Tuning an antibody against a Pseudomonas transcriptional regulator

The target is a Cro/CI family transcriptional regulator from Pseudomonas, or possibly one domain of it. The site spans helices and neighboring loops, with a mix of charged and nonpolar side chains.

Target sequence: MDGNLGTRLKEERKRLLLSQHDFGAAGGVAENAQGHYERGERLPKSDYLMAVRKIGADVLYVLTGEHESVSSASLSNAEAKIVGHYRELDSIDKSSVSRIASSLSKE

The binder is an antibody Fv, starting as: VH: EVKLEESGGGLVQPGGSMKLSCVASGFTSSRYWVNWVRQSPEKGLEWVAEIYISSSEIVTYYAESVKGRFTISSDKSKRSVYLQMNNLRAEDTGIYFCSLRINLAEYWGQGTLVTVSS VL: QAVVTQESALTTSPGETVTLTCRSSTGAVASGQIVNWVQEKPDHLFTGLIGGTSKRLPGVPARFSGSLIGDKAALTITGAQTDDEAIYFCALLQIEGVVFGGGTKLTVL

Modelled complex:
């Protein structure tokens, strides 16, 4: 069951062979905060996500559950999946995803 | 095996322009970072510019000393990254390396010499 | 902006353990931001050694290790060899770009 942000964040950390302490530090947070993110008890902020992307974390996958793919004429497969998952979120989670997407796009 | 090859360096007068190329091969990742780094006797290693390349986005960053004068770009179909250098100054002289970062792994090319001299 | 400081030169002997250090003026290393280590050998041959502060890259000999010691990142060579004579740079990965240290010239006599 790899269906949430915290679980996918843990998956990416393990893929990179980093401890919670080292991965969290790369994102600018203490080991405790990293643990909270991975357990889904707290959502990471955009500056954290930008920092861990720097060391190879697939932030798009962490946010959406989708790896990169290509599809239909108007949206890539990844874009279509982001839209699909977004549509199923409650309003609080939609707001959070929108803030992350806005911040990562460097508006 | 990952290979990086820089080209395009040479002699140029102050105020001139030059375009460097970095061709990267031997990897399959769709997400990676490429940096231009220059080396001089006076300053040692100095980071110049960075590009993050993925299937959905491209993000660029520049050292303050080169903002507005240098542009990093890519052509994903050719596995190439470019550094357009305008309004060159004597302090831009150095050996320019591209480096490729895939996750934690980092690879370097052999460098191309840029000399800015009147 | 961050200044990354390394020892300018160190001398060791074959078989000895030597530790090179890397500190930032902003405390970023102390807070655990990622430090990479790169080796430069003659004719500008650069080889990545350590990524993610502590992870030895593929093909890098086991005698090289990365760690944090106090407020510094450290590269330790356990059982130095004569071909380890090189210049070693630390690189602090930031959200916007990379800051290199001045490099440490390691002499193995």
């Amino acid at each position: 069951m790899d269906g949430n942000l915290g679980t996918r964040l843990k998956e990416e950390r393990k893929r990179l062979l980093l401890s919670q302490h080292d991965f969290g530090a790369a994102g600018g947070v203490a080991e405790n905060a990293q643990g909270h993110y991975e357990r889904g008890e707290r959502l990471p902020k955009s500056d954290y996500l930008m920092a861990v992307r720097k060391i190879g974390a697939d932030v798009l996958y962490v946010l959406t559950g989708e790896h990169e793919s290509v599809s239909s004429a108007s949206l890539s497969n990844a874009e279509a999946k982001i839209v699909g998952h977004y549509r199923e979120l409650d309003s609080i989670d939609k707001s959070s995803v929108s803030r992350i997407a806005s911040s990562l796009s460097k508006e | 095996e990952v290979k990086l090859e820089e080209s395009g360096g040479g002699l140029v007068q102050p105020g001139g322009s030059m375009k460097l190329s970095c061709v990267a091969s031997g990897f399959t990742s769709s997400r990676y970072w490429v940096n231009w780094v220059r080396q001089s006797p006076e300053k040692g290693l100095e980071w110049v510019a960075e590009i993050y390349i993925s299937s959905s986005e491209i993000v660029t960053y520049y050292a303050e000393s080169v903002k507005g004068r240098f542009t990093i770009s890519s052509d994903k179909s050719k596995r190439s990254v470019y550094l357009q250098m305008n309004n060159l100054r004597a302090e831009d002289t150095g050996i320019y390396f591209c480096s490729l970062r895939i996750n934690l792994a980092e690879y370097w090319g052999q460098g191309t010499l840029v000399t800015v001299s009147s | 902006q961050a200044v990354v400081t390394q020892e300018s030169a160190l001398t060791t002997s074959p078989g000895e353990t030597v530790t090179l250090t890397c500190r930032s003026s902003t405390g970023a290393v102390a807070s655990g931001q990622i430090v990479n280590w790169v080796q430069e050998k003659p004719d500008h041959l650069f080889t990545g050694l350590i990524g993610g502060t502590s992870k030895r890259l593929p093909g890098v000999p086991a005698r090289f290790s990365g760690s944090l010691i106090g407020d510094k990142a450290a590269l330790t060579i356990t059982g130095a060899q004569t071909d380890d004579e090189a210049i070693y740079f630390c690189a602090l990965l930031q959200i916007e770009g990379v800051v290199f240290g001045g490099g440490t010239k390691l002499t193995v006599l």

Binder residues carry HC or LC for heavy or light chain, and all others belong to the target. Numbering runs sequentially along each chain. The structures and binding outcomes here all come from computation, not experiment. Each step mutates the parent sequence, meaning the best design so far.

What happens when HC Arg31 changes to Ile? The arginine forms a salt bridge with target Asp58, hydrogen-bonds to the Gly56 backbone and rests against Glu68, although it lies near the similarly charged Arg15.

Result: The mutation is strongly disfavored by the calculation, and the parent stays. No reliable binding pose emerges, probably because isoleucine can supply neither the salt bridge nor the hydrogen bond.

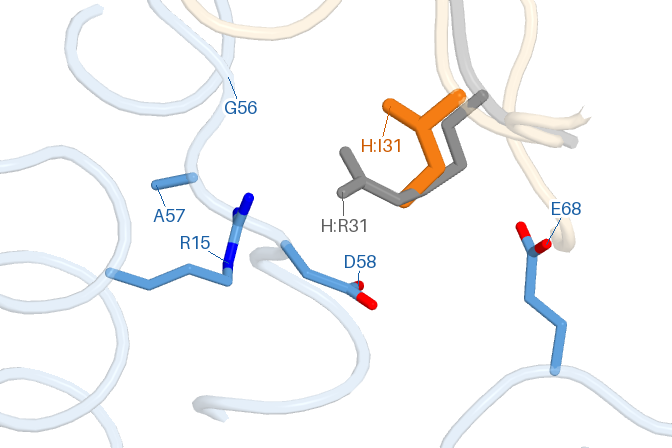
HC Arg31 to Ile is overlaid on the parent's pose, with the old side chain gray, the new one orange, and target residues including Arg15, Gly56 and Asp58 blue. Each close-up shows one of several predicted models, with close polar atoms joined by dashes; the text goes by what most predictions agree on, which may be fewer bonds.

How does HC Asn103 to Asp fare alongside LC Ser54 to Arg? The asparagine sits against target Leu16, and the serine only grazes Asp22.

Result: The pair comes out ahead in the prediction and becomes the parent sequence. HC Asp103 keeps the Leu16 contact, adds Gly56 and forms a salt bridge with Arg15, while LC Arg54 forms another with Asp22. Matching the target's charges likely helps, though either mutation could be responsible.

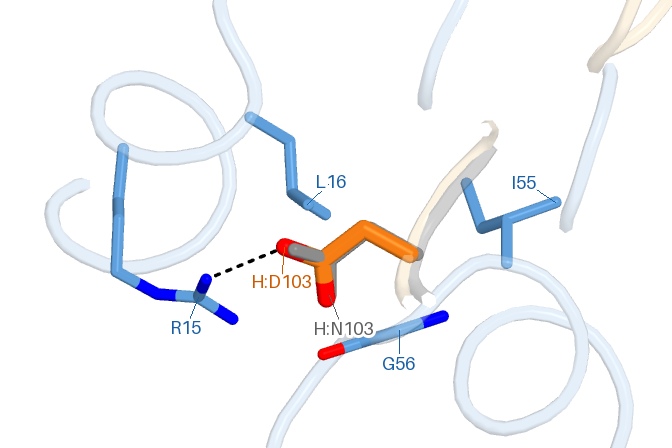
HC Asn103 to Asp is shown in the new pose with target Arg15, Leu16 and Gly56.

Does shortening LC Gln33 to Asn matter? The glutamine makes only faint contact with target Ala25.

Result: The two designs are about level by the score, so the parent is kept. The asparagine brushes Ala25 and Ala26, and extra packing elsewhere in the light chain brings no clear predicted benefit.

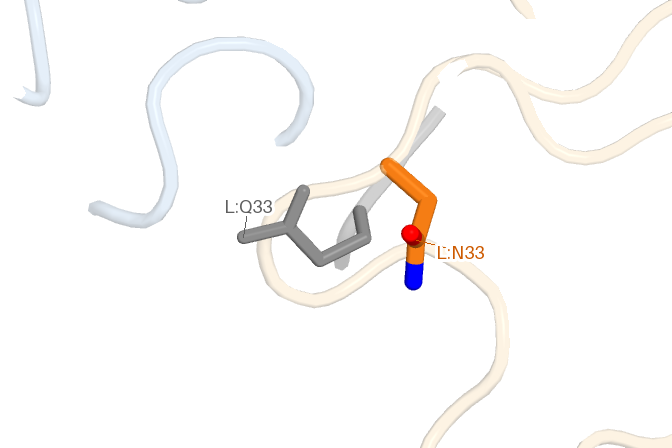
LC Gln33 to Asn appears with no target residue near enough to draw.

What about HC Arg31 to Glu with HC Ser54 to Tyr? The arginine pairs with target Asp58, while the serine just reaches Glu68.

Result: This variant underperforms badly in silico and is dropped. It has no dependable pose. Placing a negative charge beside Asp58 and Glu68 is a plausible cause, but the bulky tyrosine may contribute.

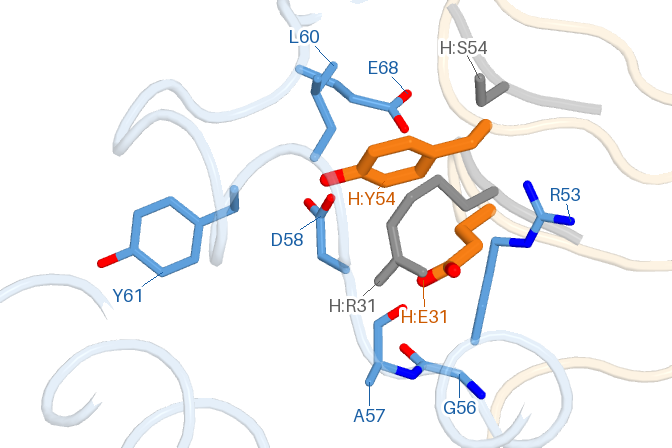
HC Arg31 to Glu and HC Ser54 to Tyr are overlaid on the parent's pose near target Arg53, Asp58 and Glu68.

What follows from HC Ser56 to Gly and HC Leu104 to Ser? The serine lightly touches target Leu60 and Glu68, and the leucine nestles against Leu18 and Ile55.

Result: The pair is predicted to impair binding severely and is set aside. The complex cannot be modelled with confidence. Lost hydrophobic packing may be the reason, or glycine may loosen its loop.

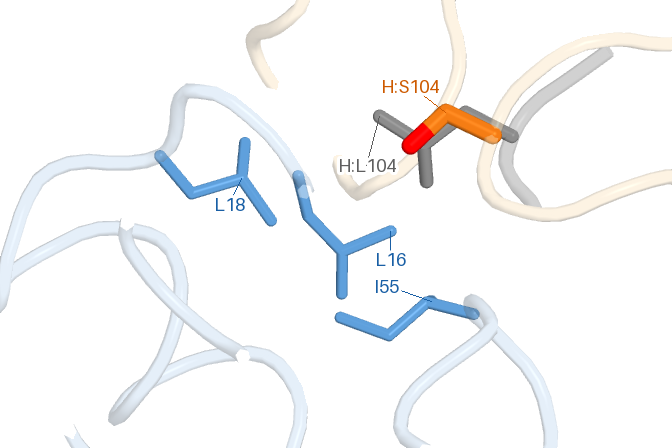
HC Leu104 to Ser is shown beside target Leu16, Leu18 and Ile55.

How does the interface respond to HC Arg101 to Tyr and LC Leu93 to Tyr? Both original residues meet target Lys54: the arginine hydrogen-bonds to its backbone despite their like charges, and the leucine lies against it.

Result: The variant is far inferior by the score, and the parent stands. No trustworthy pose is found. Two aromatic rings may crowd Lys54, and the backbone bond is probably lost.

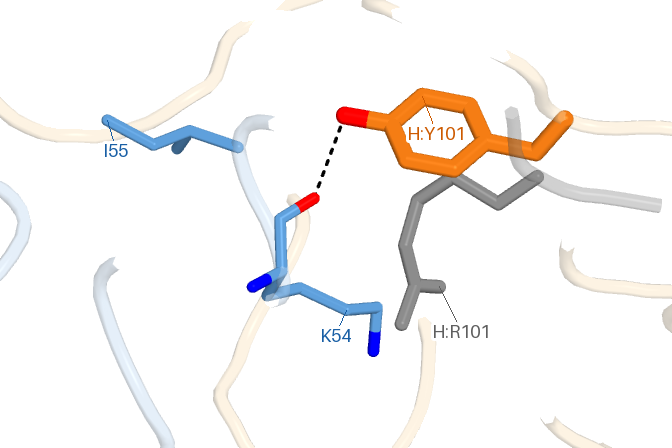
HC Arg101 to Tyr is shown with target Lys54 and Ile55.

What does HC Glu50 to Leu do? The glutamate forms a salt bridge with target Lys54.

Result: This mutation falls far behind in the prediction and is discarded. It gives no convincing pose, which suggests that Lys54 needs a negative partner here.

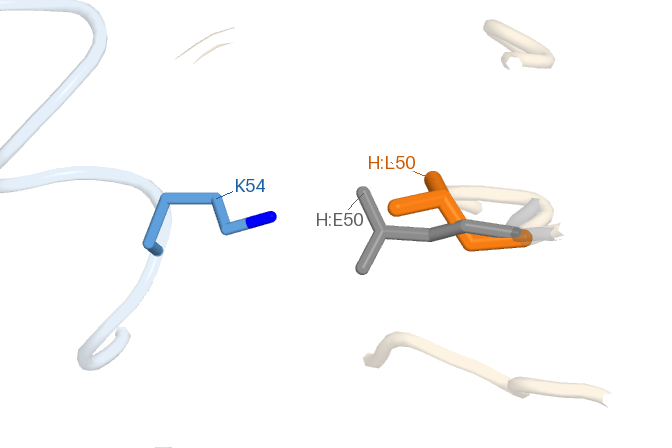
HC Glu50 to Leu is overlaid on the parent's pose next to target Lys54.

Where do HC Tyr52 to His and LC Ser31 to Gln lead? The tyrosine lies against target Arg53, and the serine skims Gly28.

Result: The calculation disfavors the pair, so neither is kept. The histidine retains contact with Arg53 and adds a hydrogen bond to it, while the glutamine grazes Ala25. These contacts do not explain the decline.

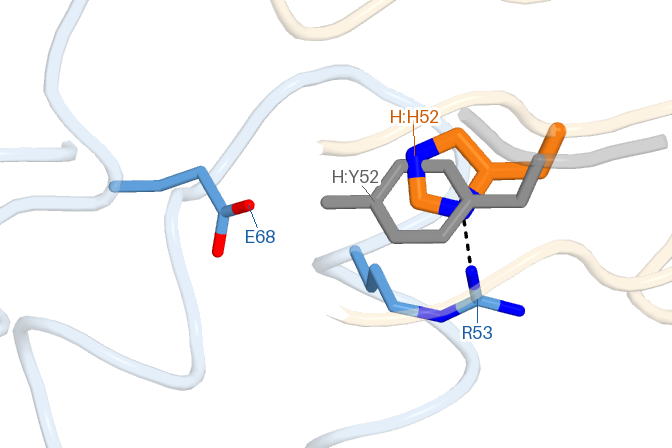
HC Tyr52 to His is shown with target Arg53 and Glu68.

What is the effect of HC Ser30 to Ile plus LC Gly32 to Phe? The serine has marginal contact with target Glu68, as does the glycine with Ala25 and Ala26.

Result: The pair outperforms the parent in silico and is carried forward. HC Ile30 settles against Glu68 and Ser69, LC Phe32 covers Gly28 and Val29, and LC Ile95 gains contact with Ala51. The larger nonpolar side chains seem to extend the interface over two target loops, though their contributions cannot be separated.

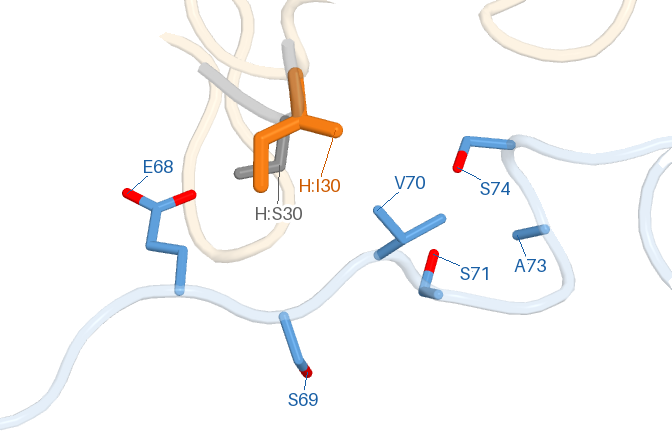
HC Ser30 to Ile is shown along target Glu68, Ser69 and Val70.

How do HC Ser56 to Thr and LC Arg54 to Lys compare with this parent? The serine now hydrogen-bonds to target Glu68, and the arginine pairs with Asp22.

Result: The variant is inferior by the score and is not retained. Lysine preserves the salt bridge, but threonine only brushes Leu60 and Glu68. The missing hydrogen bond is the likelier cause, although the lysine could also matter.

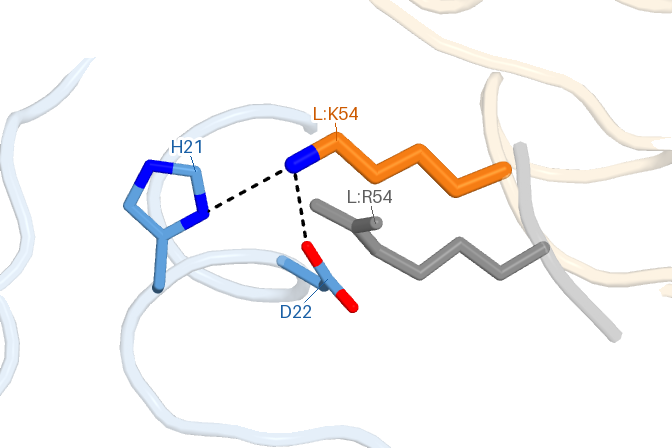
LC Arg54 to Lys is shown near target His21 and Asp22.

Does LC Ile95 to Met make a difference? The isoleucine fits against target Asp47, Met50 and Ala51.

Result: Methionine comes out behind in the prediction, and isoleucine stays. The same packing partners remain, but the LC Gly97 backbone loses its hydrogen bond to target Lys54. The longer, unbranched side chain may shift the loop.

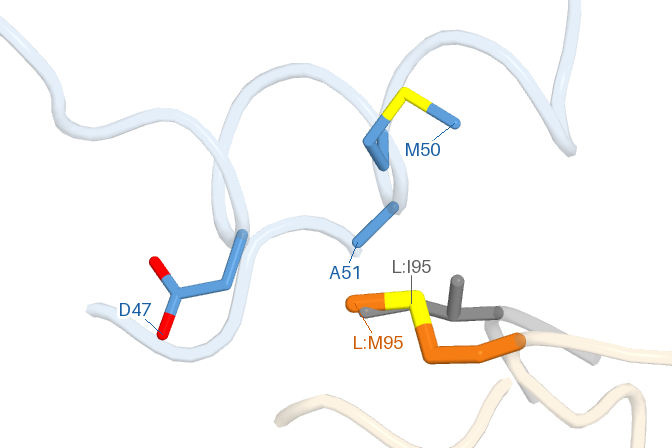
LC Ile95 to Met is shown against target Asp47, Met50 and Ala51.

What comes of HC Arg31 to Tyr? The arginine still engages target Asp58, Glu68 and the Gly56 backbone.

Result: Tyrosine underperforms by a wide margin in silico, leaving the parent unchanged. As with isoleucine and glutamate, no reliable pose appears. All three lack the positive charge that Asp58 seems to call for.

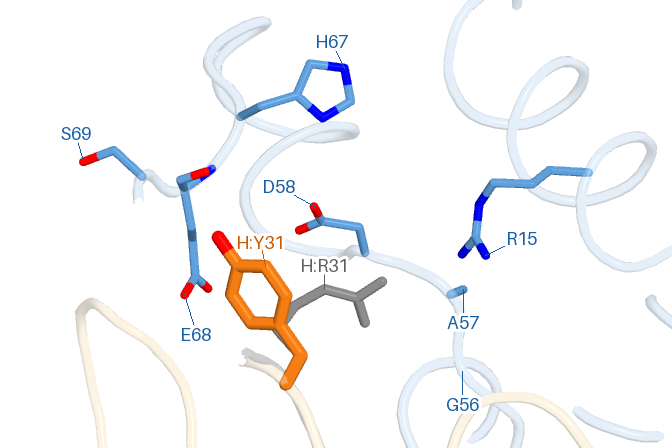
HC Arg31 to Tyr is overlaid on the parent's pose near target Gly56, Asp58 and Glu68.

What if LC Gln94 changes to Pro? The glutamine hydrogen-bonds to target Lys54 through its own backbone.

Result: The mutation is predicted to improve binding and joins the parent sequence. Proline keeps that bond, and the LC Ile95 backbone adds another to Lys54. The ring restricts backbone rotation, so it may hold the loop in a shape that suits the lysine.

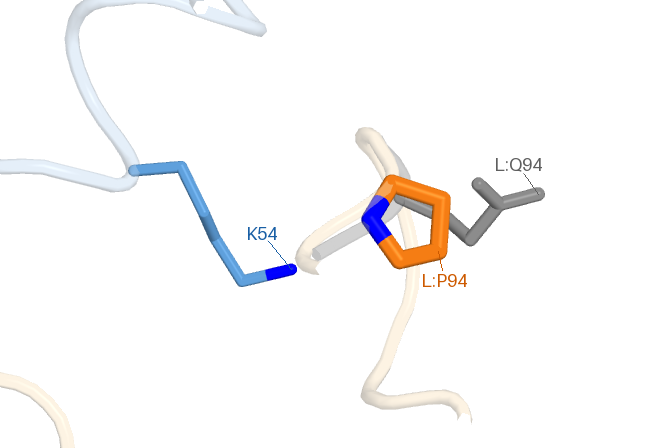
LC Gln94 to Pro is shown beside target Lys54.

How does LC Ser31 to Arg fare? The serine is only just in contact with target Ala25 and Val29.

Result: Predicted binding is essentially unchanged, and serine stays. Arginine makes the same faint contacts, while LC Lys55 gains packing against Leu18. The new charge apparently finds no partner.

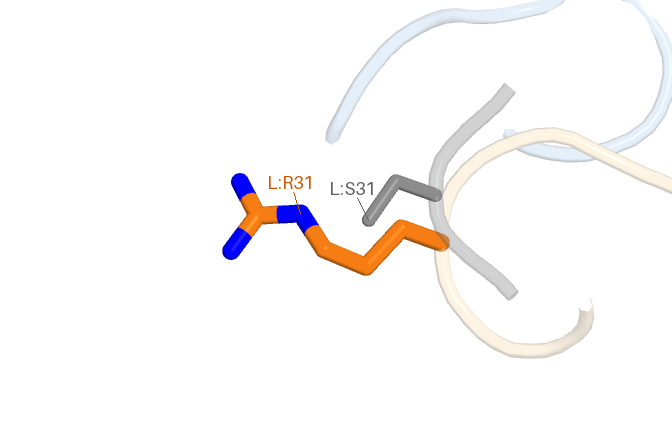
LC Ser31 to Arg is shown with no target residue in drawing range.

What happens with HC Tyr52 to Lys and HC Ser56 to Ala? The tyrosine rests on target Arg53, and the serine hydrogen-bonds to Glu68.

Result: The calculation heavily disfavors this step, and both mutations are dropped. Lysine puts a positive charge against Arg53, and alanine touches Glu68 without a hydrogen bond. HC Trp33 loses its bond to the Arg53 backbone and HC Ser55 its bonds to Glu68, although HC Arg31 gains a salt bridge with Glu68. Repulsion and lost hydrogen bonds may both contribute.

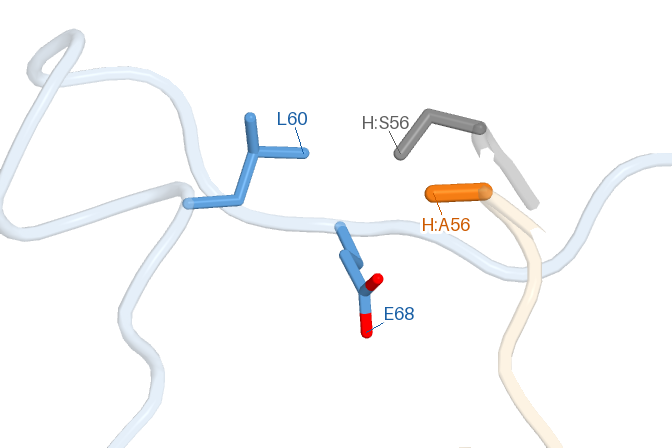
HC Ser56 to Ala is shown with target Leu60 and Glu68.

What do HC Ser54 to Gly and LC Phe32 to Gly do together? In this parent the serine hydrogen-bonds to target Glu68, and the phenylalanine covers Gly28 and Val29.

Result: The pair underperforms in silico and is not adopted. HC Gly54 has no stable contact, and LC Gly32 merely skims Ala25 and Ala26. Glu68 also loses its bonds to HC Ser55 and its packing with HC Arg31. Losses in either region could account for the decline.

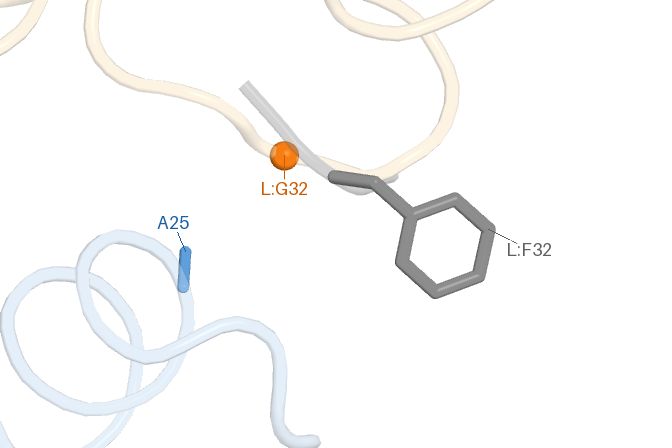
LC Phe32 to Gly is shown in the new pose near target Ala25.

The best design overall combines HC Ser30 to Ile, HC Asn103 to Asp, LC Gly32 to Phe, LC Ser54 to Arg and LC Gln94 to Pro. It is far superior to the start by the score, and its interface is predicted with confidence.

Final sequence: VH: EVKLEESGGGLVQPGGSMKLSCVASGFTSIRYWVNWVRQSPEKGLEWVAEIYISSSEIVTYYAESVKGRFTISSDKSKRSVYLQMNNLRAEDTGIYFCSLRIDLAEYWGQGTLVTVSS VL: QAVVTQESALTTSPGETVTLTCRSSTGAVASFQIVNWVQEKPDHLFTGLIGGTRKRLPGVPARFSGSLIGDKAALTITGAQTDDEAIYFCALLPIEGVVFGGGTKLTVL

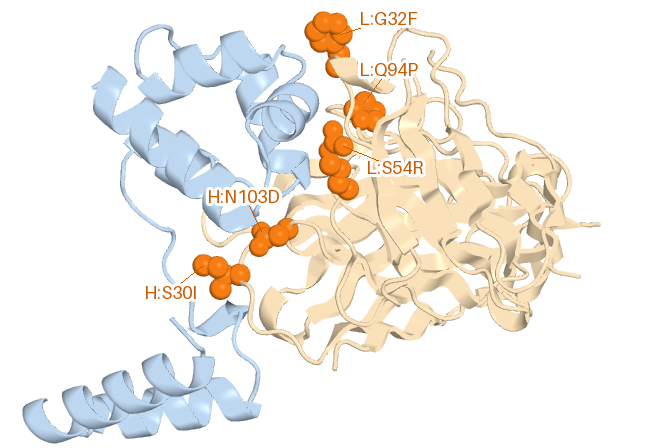
The final complex shows the target in pale blue and the binder in pale orange, with mutated side chains as orange spheres.

The predictions favor a binder that surrounds target Lys54, with an acid at HC Glu50 and backbone hydrogen bonds from LC Pro94, LC Ile95 and LC Gly97. They also favor matched charges, most clearly HC Arg31 facing Asp58 and, on joint evidence, HC Asp103 facing Arg15 with LC Arg54 facing Asp22.

Other preferences also rest on paired mutations and are less certain: tyrosine at HC 52 against Arg53, serines at HC 54 and HC 56 bonding to Glu68, and nonpolar bulk at HC 30, HC 104 and LC 32. The calculations argue against removing the charge at HC 31 or HC 50, and against methionine at LC 95. More tentatively, they disfavor adding aromatic bulk around Lys54, putting a positive charge beside Arg53, or stripping hydrogen bonds from Glu68.